User: Which surface of the Brachyspira hyodysenteriae N-6 DNA methylase does this 63-residue minibinder cover?

Target: MNLQNEYKGQFFTPYTLSYVTAKVNISNEILVNNDFIEALEPACGSGGMAIAASQIAEEYGYNYSQKIIWTMNDIDIQCVYMSYIQCNLTGIAAVIQHADTLSMKVYDRFYTAAYILNNCCSRIASKRLENRILSAIKNIQKN

Starting binder: DSKKIKEVKRYLEHLEKAMDFLERQIEEVGDKDPELNEMLQDFYDQLEEEYDEFEDLLDELEN

Structure prediction before any mutation:
């Protein structure tokens, strides 16, 4: 283990690195094969990863407000505010949770305009119900 | 839709919290970094415009 690299990893992820990381993880195939995807950021910082991923989706020709639904967490309320402001003003569909991931406690949930206007809560619920139904069918077929 | 009305009301409350946060940052920065202060003021102004738009939406939903 390289301790210098560990300490450098504790600093900011500059936007260029966020863009490269998003480009590697988000492909046109994932986007074209799904009505929308759910993305999770367990320590969102100021929201740079969500912004980079949205830029990638837009470069592929998708409306990121519809195509990616974010759940983003941070324990630091200032990070929550900065993420909320940036995601809200750029049209990212997100819920930013002021939360302690270790205790699973959520203190507040900040929903962006795009999340509300695109009915993302209902869209997620419907997809999760569909997945439960498909799993039940597979279990019946297996037996 | 009463669920949408509740969502919009909560959104307006959270916009107020975000705008209050920006006001505190603007006061703290002051003249120390004029470029940053201008950026913070621009964010505040954009949120204020969204607040007014969603107040109009809330009025439409309630009428």
């Amino acid at each position: 283990m390289n301790l210098q690299n560990e300490y450098k990893g504790q600093f900011f992820t500059p936007y260029t690195l966020s863009y490269v990381t998003a480009k590697v993880n988000i492909s046109n195939e994932i986007l074209v094969n799904n009505d929308f995807i759910e993305a999770l950021e367990p320590a969102c910082g100021s929201g740079g990863m969500a912004i980079a991923a949205s830029q990638i989706a837009e470069e592929y020709g998708y409306n990121y407000s519809q195509k990616i639904i974010w759940t983003m967490n941070d324990i630091d309320i200032q990070c929550v505010y900065m993420s909320y402001i940036q995601c809200n003003l750029t049209g990212i569909a997100a819920v930013i949770q002021h939360a302690d991931t270790l205790s699973m406690k959520v203190y507040d949930r900040f929903y962006t305009a795009a999340y509300i206007l695109n009915n993302c809560c209902s869209r997620i619920a419907s997809k999760r119900l569909e997945n439960r139904i498909l799993s039940a069918i597979k279990n019946i077929q297996k037996n | 839709d009463s669920k949408k009305i509740k969502e919009v009301k909560r959104y307006l409350e959270h916009l107020e919290k975000a705008m209050d946060f920006l006001e505190r940052q603007i006061e703290e920065v002051g003249d120390k970094d004029p470029e940053l202060n201008e950026m913070l003021q621009d964010f505040y102004d954009q949120l204020e415009e969204e607040y007014d738009e969603f107040e109009d939406l809330l009025d439409e939903l309630e009428n």

Reply: Two binder helices lie across a largely hydrophobic face. It includes the target's helical residues Tyr81, Tyr84, Ile85, Asn88 and Leu89, a strand from Asp108 to Tyr111, and a helix bearing Ala113, Ile116 and Leu117. Every effect described here rests on how a computer model rates the interface, and the structures too are predicted rather than measured.

User: What does methionine in place of the binder's His14 do?

Reply: His14, in the first helix, lies against the target's Asp108 and Phe110 and hydrogen-bonds to Asp108 and the Arg109 backbone. Predicted affinity falls sharply, and the model cannot place the mutant reliably. Methionine's side chain cannot donate those bonds, a likely cause.

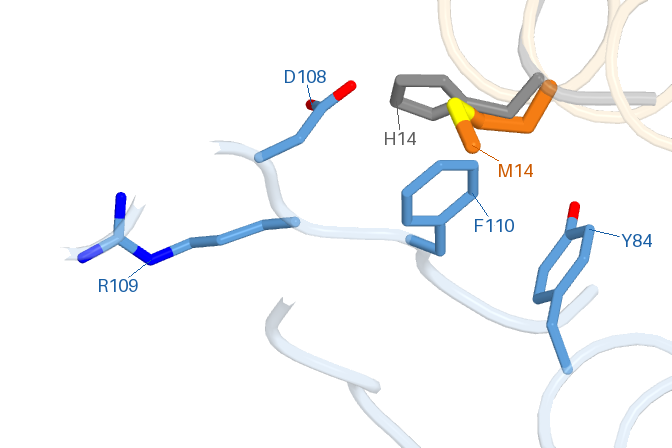
Methionine at binder position 14, overlaid on the earlier pose near target Asp108, Arg109 and Phe110, with the old side chain gray, the new orange and target residues blue. The close-ups each come from a single predicted structure, whose polar contacts are dashed; the text follows the consensus of the predictions, so the two can differ.

User: And tryptophan in place of Leu15?

Reply: This leucine only grazes the target's Tyr84 and Asn88. The mutant ranks far lower. Tryptophan packs against both, but binder Glu50 loses its hydrogen bond to Asn88 and binder Phe43 leaves target Ile85, suggesting that the bulky ring displaces the second helix.

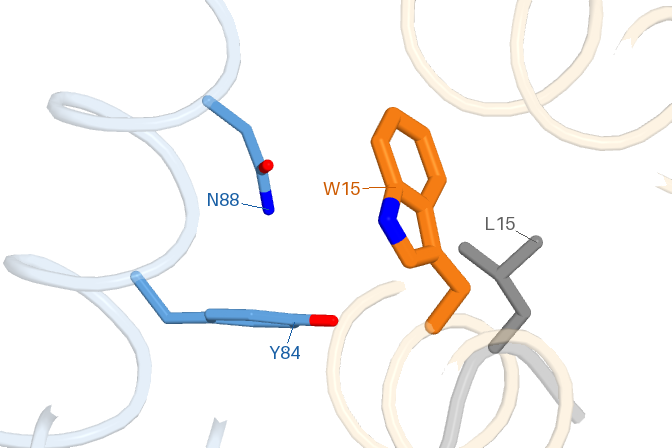
Tryptophan at binder position 15, with target Tyr84 and Asn88.

User: What about tyrosine in place of His14?

Reply: The histidine, again, bonds to the target's strand. Predicted binding is much weaker, with no dependable arrangement of the complex. Tyrosine can donate a hydrogen bond, but its hydroxyl probably sits too far out.

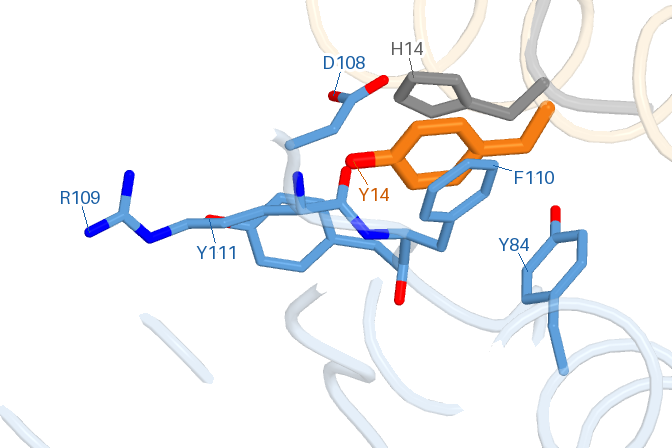
Tyrosine at binder position 14, overlaid on the earlier pose near target Tyr84 and Asp108 through Tyr111.

User: Suppose valine goes in place of Tyr11, and tryptophan in place of Ala18?

Reply: Tyr11 hydrogen-bonds to the target's Asn88 and touches Thr112, Ala113 and Ile116, while Ala18 nestles against target Tyr84 and Ile85. This mutant ranks far lower, and its placement is uncertain. Tryptophan may not fit, or valine may leave a gap; the pair cannot be disentangled.

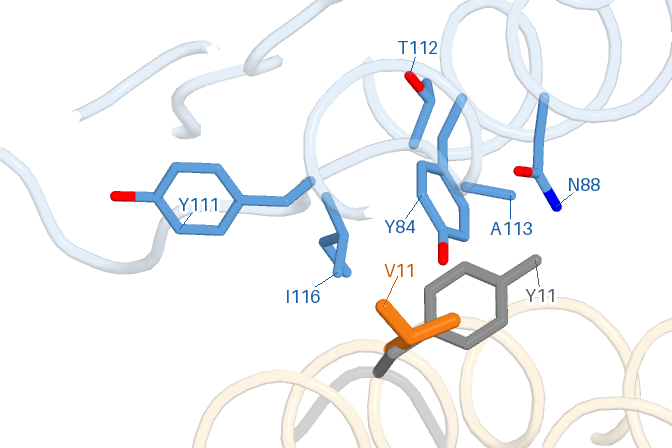
Valine at binder position 11, overlaid on the earlier pose near target Asn88, Ala113 and Ile116.

User: How does alanine in place of Glu7 fare?

Reply: Glu7, in the first helix, just brushes the target's Ile116. Predicted affinity is about unchanged, so the starting design remains the incumbent, the best so far. Alanine brushes Ile116 too, and the carboxylate seems to contribute little.

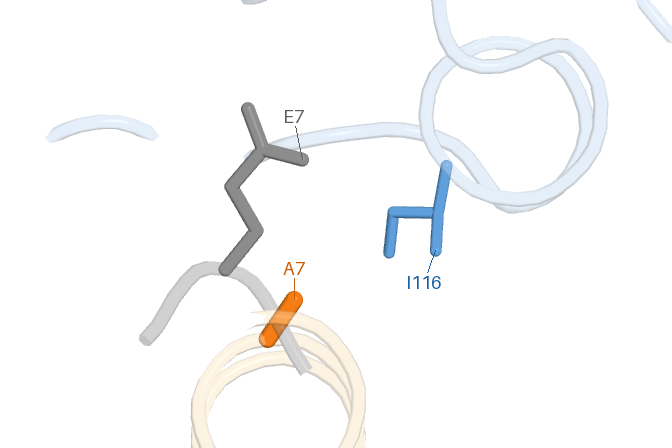
Alanine at binder position 7, with target Ile116.

User: What about leucine in place of Tyr11, with arginine in place of Gln46?

Reply: Tyr11 spans the target from Asn88 to Ile116, and Gln46, in the second helix, rests on target Leu89. Predicted binding is stronger, and this mutant becomes the incumbent. Leucine gives up the Asn88 bond but keeps Ala113 and Ile116, while arginine packs on Leu89 and hydrogen-bonds to its backbone. Binder Asp33 and Leu36 also reach the target's Gln4 and Tyr7. The binder may seat better, though neither substitution can be credited alone.

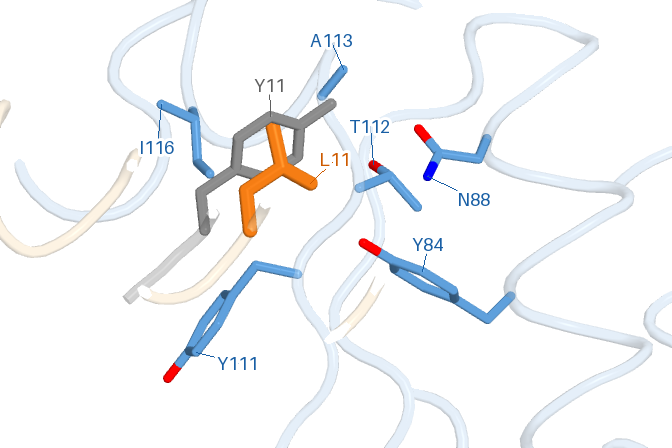
Leucine at binder position 11, with target Asn88, Ala113 and Ile116.

User: And tryptophan in place of Glu7?

Reply: In the incumbent, Glu7 leans on the target's Ile116. Predicted affinity falls. Tryptophan touches target Tyr111, Ile116 and Cys121, but binder Lys4 loses its hydrogen bonds and binder Arg10 its salt bridge with target Asp108. The added packing apparently does not repay those losses.

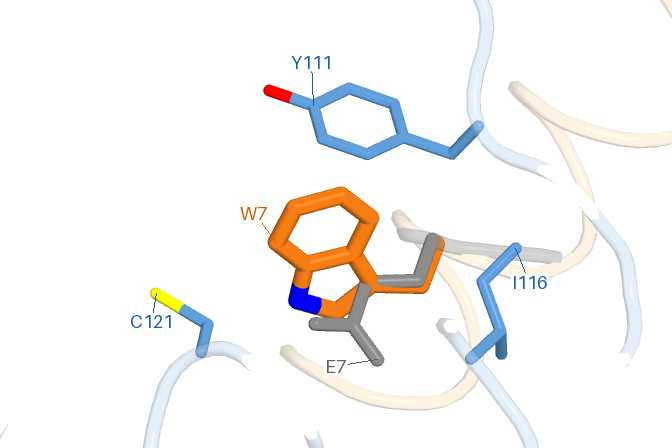
Tryptophan at binder position 7, with target Tyr111, Ile116 and Cys121.

User: What happens with asparagine in place of His14?

Reply: His14 now sits against the target's Tyr84 and Phe110, still bonded to Asp108 and the Arg109 backbone. The mutant ranks higher and takes over as incumbent. Asparagine keeps that packing and trades the Asp108 bond for one to the Tyr111 backbone, while still holding Arg109. A short amide can both donate and accept hydrogen bonds, which plausibly suits this strand edge better than longer or larger side chains.

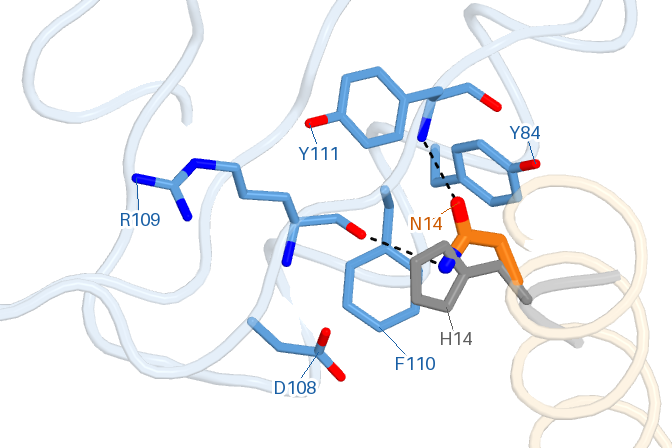
Asparagine at binder position 14, with target Tyr84 and Asp108 through Tyr111.

User: Does lysine in place of Arg46 matter?

Reply: In the incumbent, Arg46 simply lies on the target's Leu89. Predicted binding holds steady, and arginine stays. Lysine makes the same contact, presumably because it also has a long hydrocarbon stem and a charged tip.

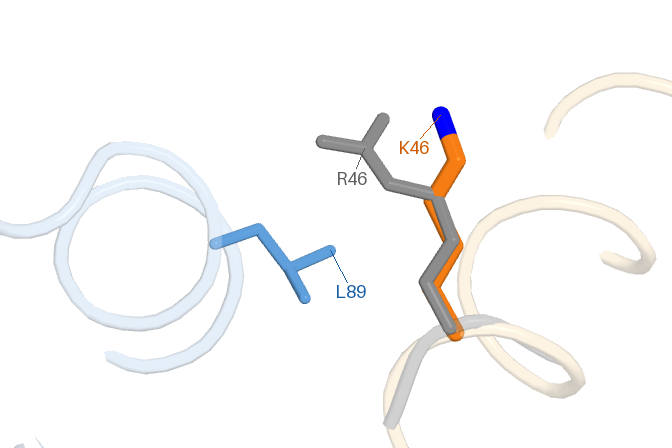
Lysine at binder position 46, with target Leu89.

User: How about leucine in place of Glu7, plus phenylalanine in place of Ala18?

Reply: Glu7 touches the target's Ile116, and Ala18 its Tyr84. Predicted affinity falls steeply, and no convincing complex emerges. Both mutants with a large ring at 18 fare badly, which hints at crowding, but each carries a second substitution.

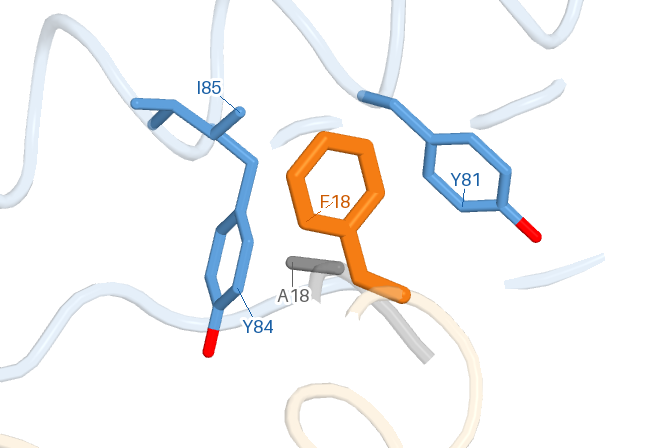
Phenylalanine at binder position 18, with target Tyr81, Tyr84 and Ile85.

User: And histidine in place of Lys4, with methionine in place of Arg46?

Reply: Lys4 hydrogen-bonds to the target's Asn119 and the Ile116 backbone, while Arg46 covers target Leu89. The pair ranks lower. Methionine keeps the Leu89 contact, but the shorter histidine only skims Asn119. Either the lost bonds or the lost charge at 46 could be responsible.

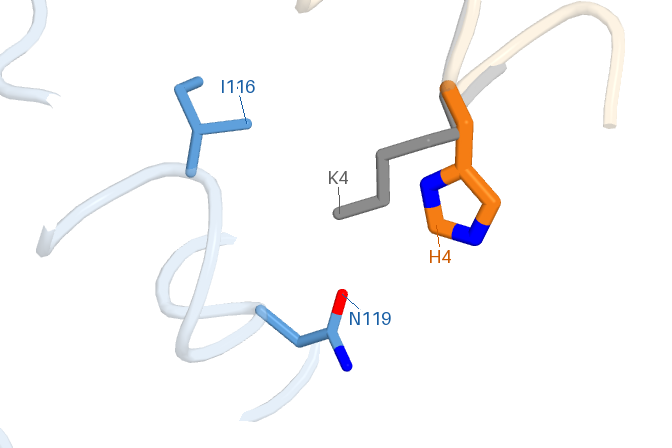
Histidine at binder position 4, with target Ile116 and Asn119.

User: What does isoleucine in place of Arg46 do?

Reply: Arginine's partner is still the target's Leu89. Predicted binding is weaker. Isoleucine touches Leu89 too, but binder Leu47 loses that contact and binder Lys17 leaves target Tyr81. Since lysine is tolerated, length or positive charge may matter more here than hydrophobicity.

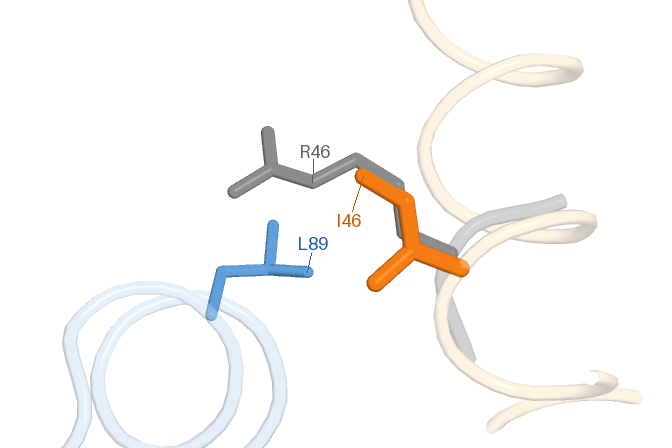
Isoleucine at binder position 46, with target Leu89.

User: And leucine in place of Glu50?

Reply: Glu50, in the second helix, hydrogen-bonds to the target's Asn88 and touches Ala113. The ranking barely moves, and the incumbent stands. Leucine packs against both, and binder Ala18 and Leu47 regain target Ile85, so packing may offset the missing bond.

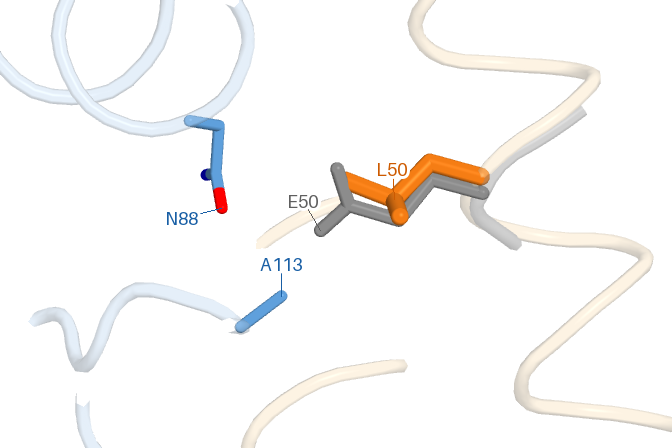
Leucine at binder position 50, with target Asn88 and Ala113.

User: What about phenylalanine in place of Asn14, with asparagine in place of Asp33?

Reply: Asn14 bonds to the backbone of the target's strand, and Asp33, in the binder's loop, touches target Gln4. Predicted affinity falls a long way, leaving the binder's position unresolved. A bulky side chain without hydrogen bonds at 14 fits the earlier pattern, though the loop substitution may contribute.

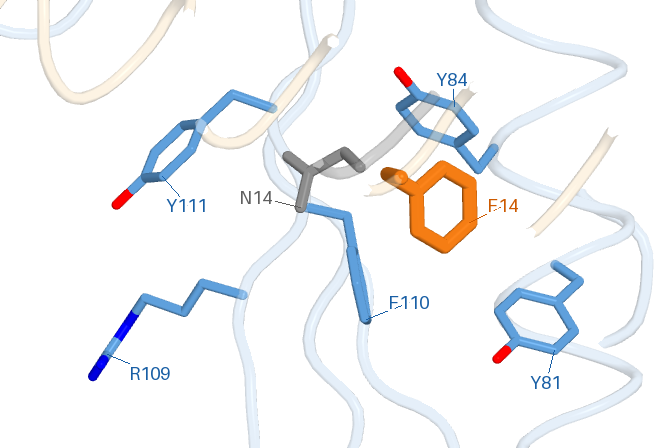
Phenylalanine at binder position 14, with target Tyr84 and Arg109 through Tyr111.

User: How do leucine in place of Phe21 and isoleucine in place of Leu40 fare together?

Reply: Phe21 packs against the target's Tyr81 and Ile85, and Leu40 against its Phe11. This mutant ranks far lower and has no trustworthy placement. Both sites remain hydrophobic, so shape probably matters, although it is unclear at which.

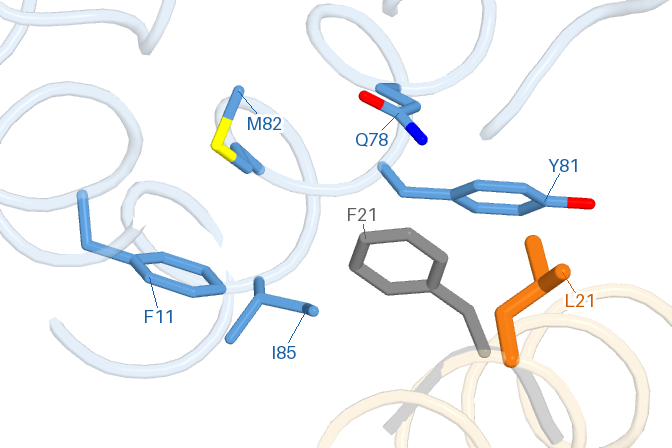
Leucine at binder position 21, overlaid on the earlier pose near target Tyr81, Met82 and Ile85.

User: And phenylalanine in place of Leu36?

Reply: Leu36, in the second helix, rests on the target's Tyr7. Predicted binding is essentially the same, so leucine stays. The ring also reaches target Lys8, Phe11 and Phe12, and binder Asp33 gains a salt bridge to Lys8. The contacts do not explain why this brings no gain.

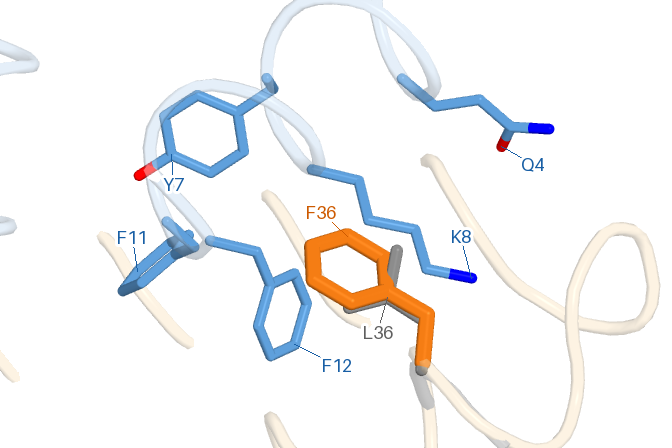
Phenylalanine at binder position 36, with target Tyr7, Lys8, Phe11 and Phe12.

User: Which design comes out best, and what does this target want?

Reply: The best carries leucine in place of Tyr11, asparagine in place of His14 and arginine in place of Gln46. It ranks far higher than the start, with a confidently predicted interface.

Final binder: DSKKIKEVKRLLENLEKAMDFLERQIEEVGDKDPELNEMLQDFYDRLEEEYDEFEDLLDELEN

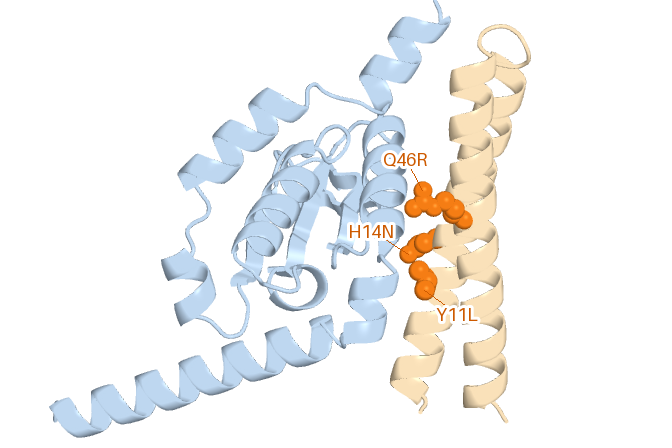
The final complex, with the target pale blue, the binder pale orange and the substituted side chains as orange spheres.

The predictions favor a compact polar side chain at binder position 14, ideally asparagine, bonded to the backbone of the target's Arg109 and Tyr111. They also favor arginine or lysine at 46 over target Leu89 and, on evidence from paired substitutions only, leucine at 11 against Ala113 and lysine at 4 reaching Ile116 and Asn119.

Hydrophobic residues carry much of the remaining modelled interface: binder Phe21, Leu22, Phe43 and Leu47 cover the target's Tyr81, Ile85 and Leu89, binder Phe54 covers Ala113 and Leu117, and binder Leu36, Met39 and Leu40 meet the target's Tyr7, Phe12 and Phe11. Binder positions 36 and 50 tolerate some variation.

The predictions argue against tryptophan at 7 or 15, methionine or large aromatics at 14, isoleucine at 46 and, less certainly, large rings at 18 or reshaping 21 and 40. Extra bulk along the first helix is the recurring thing to avoid.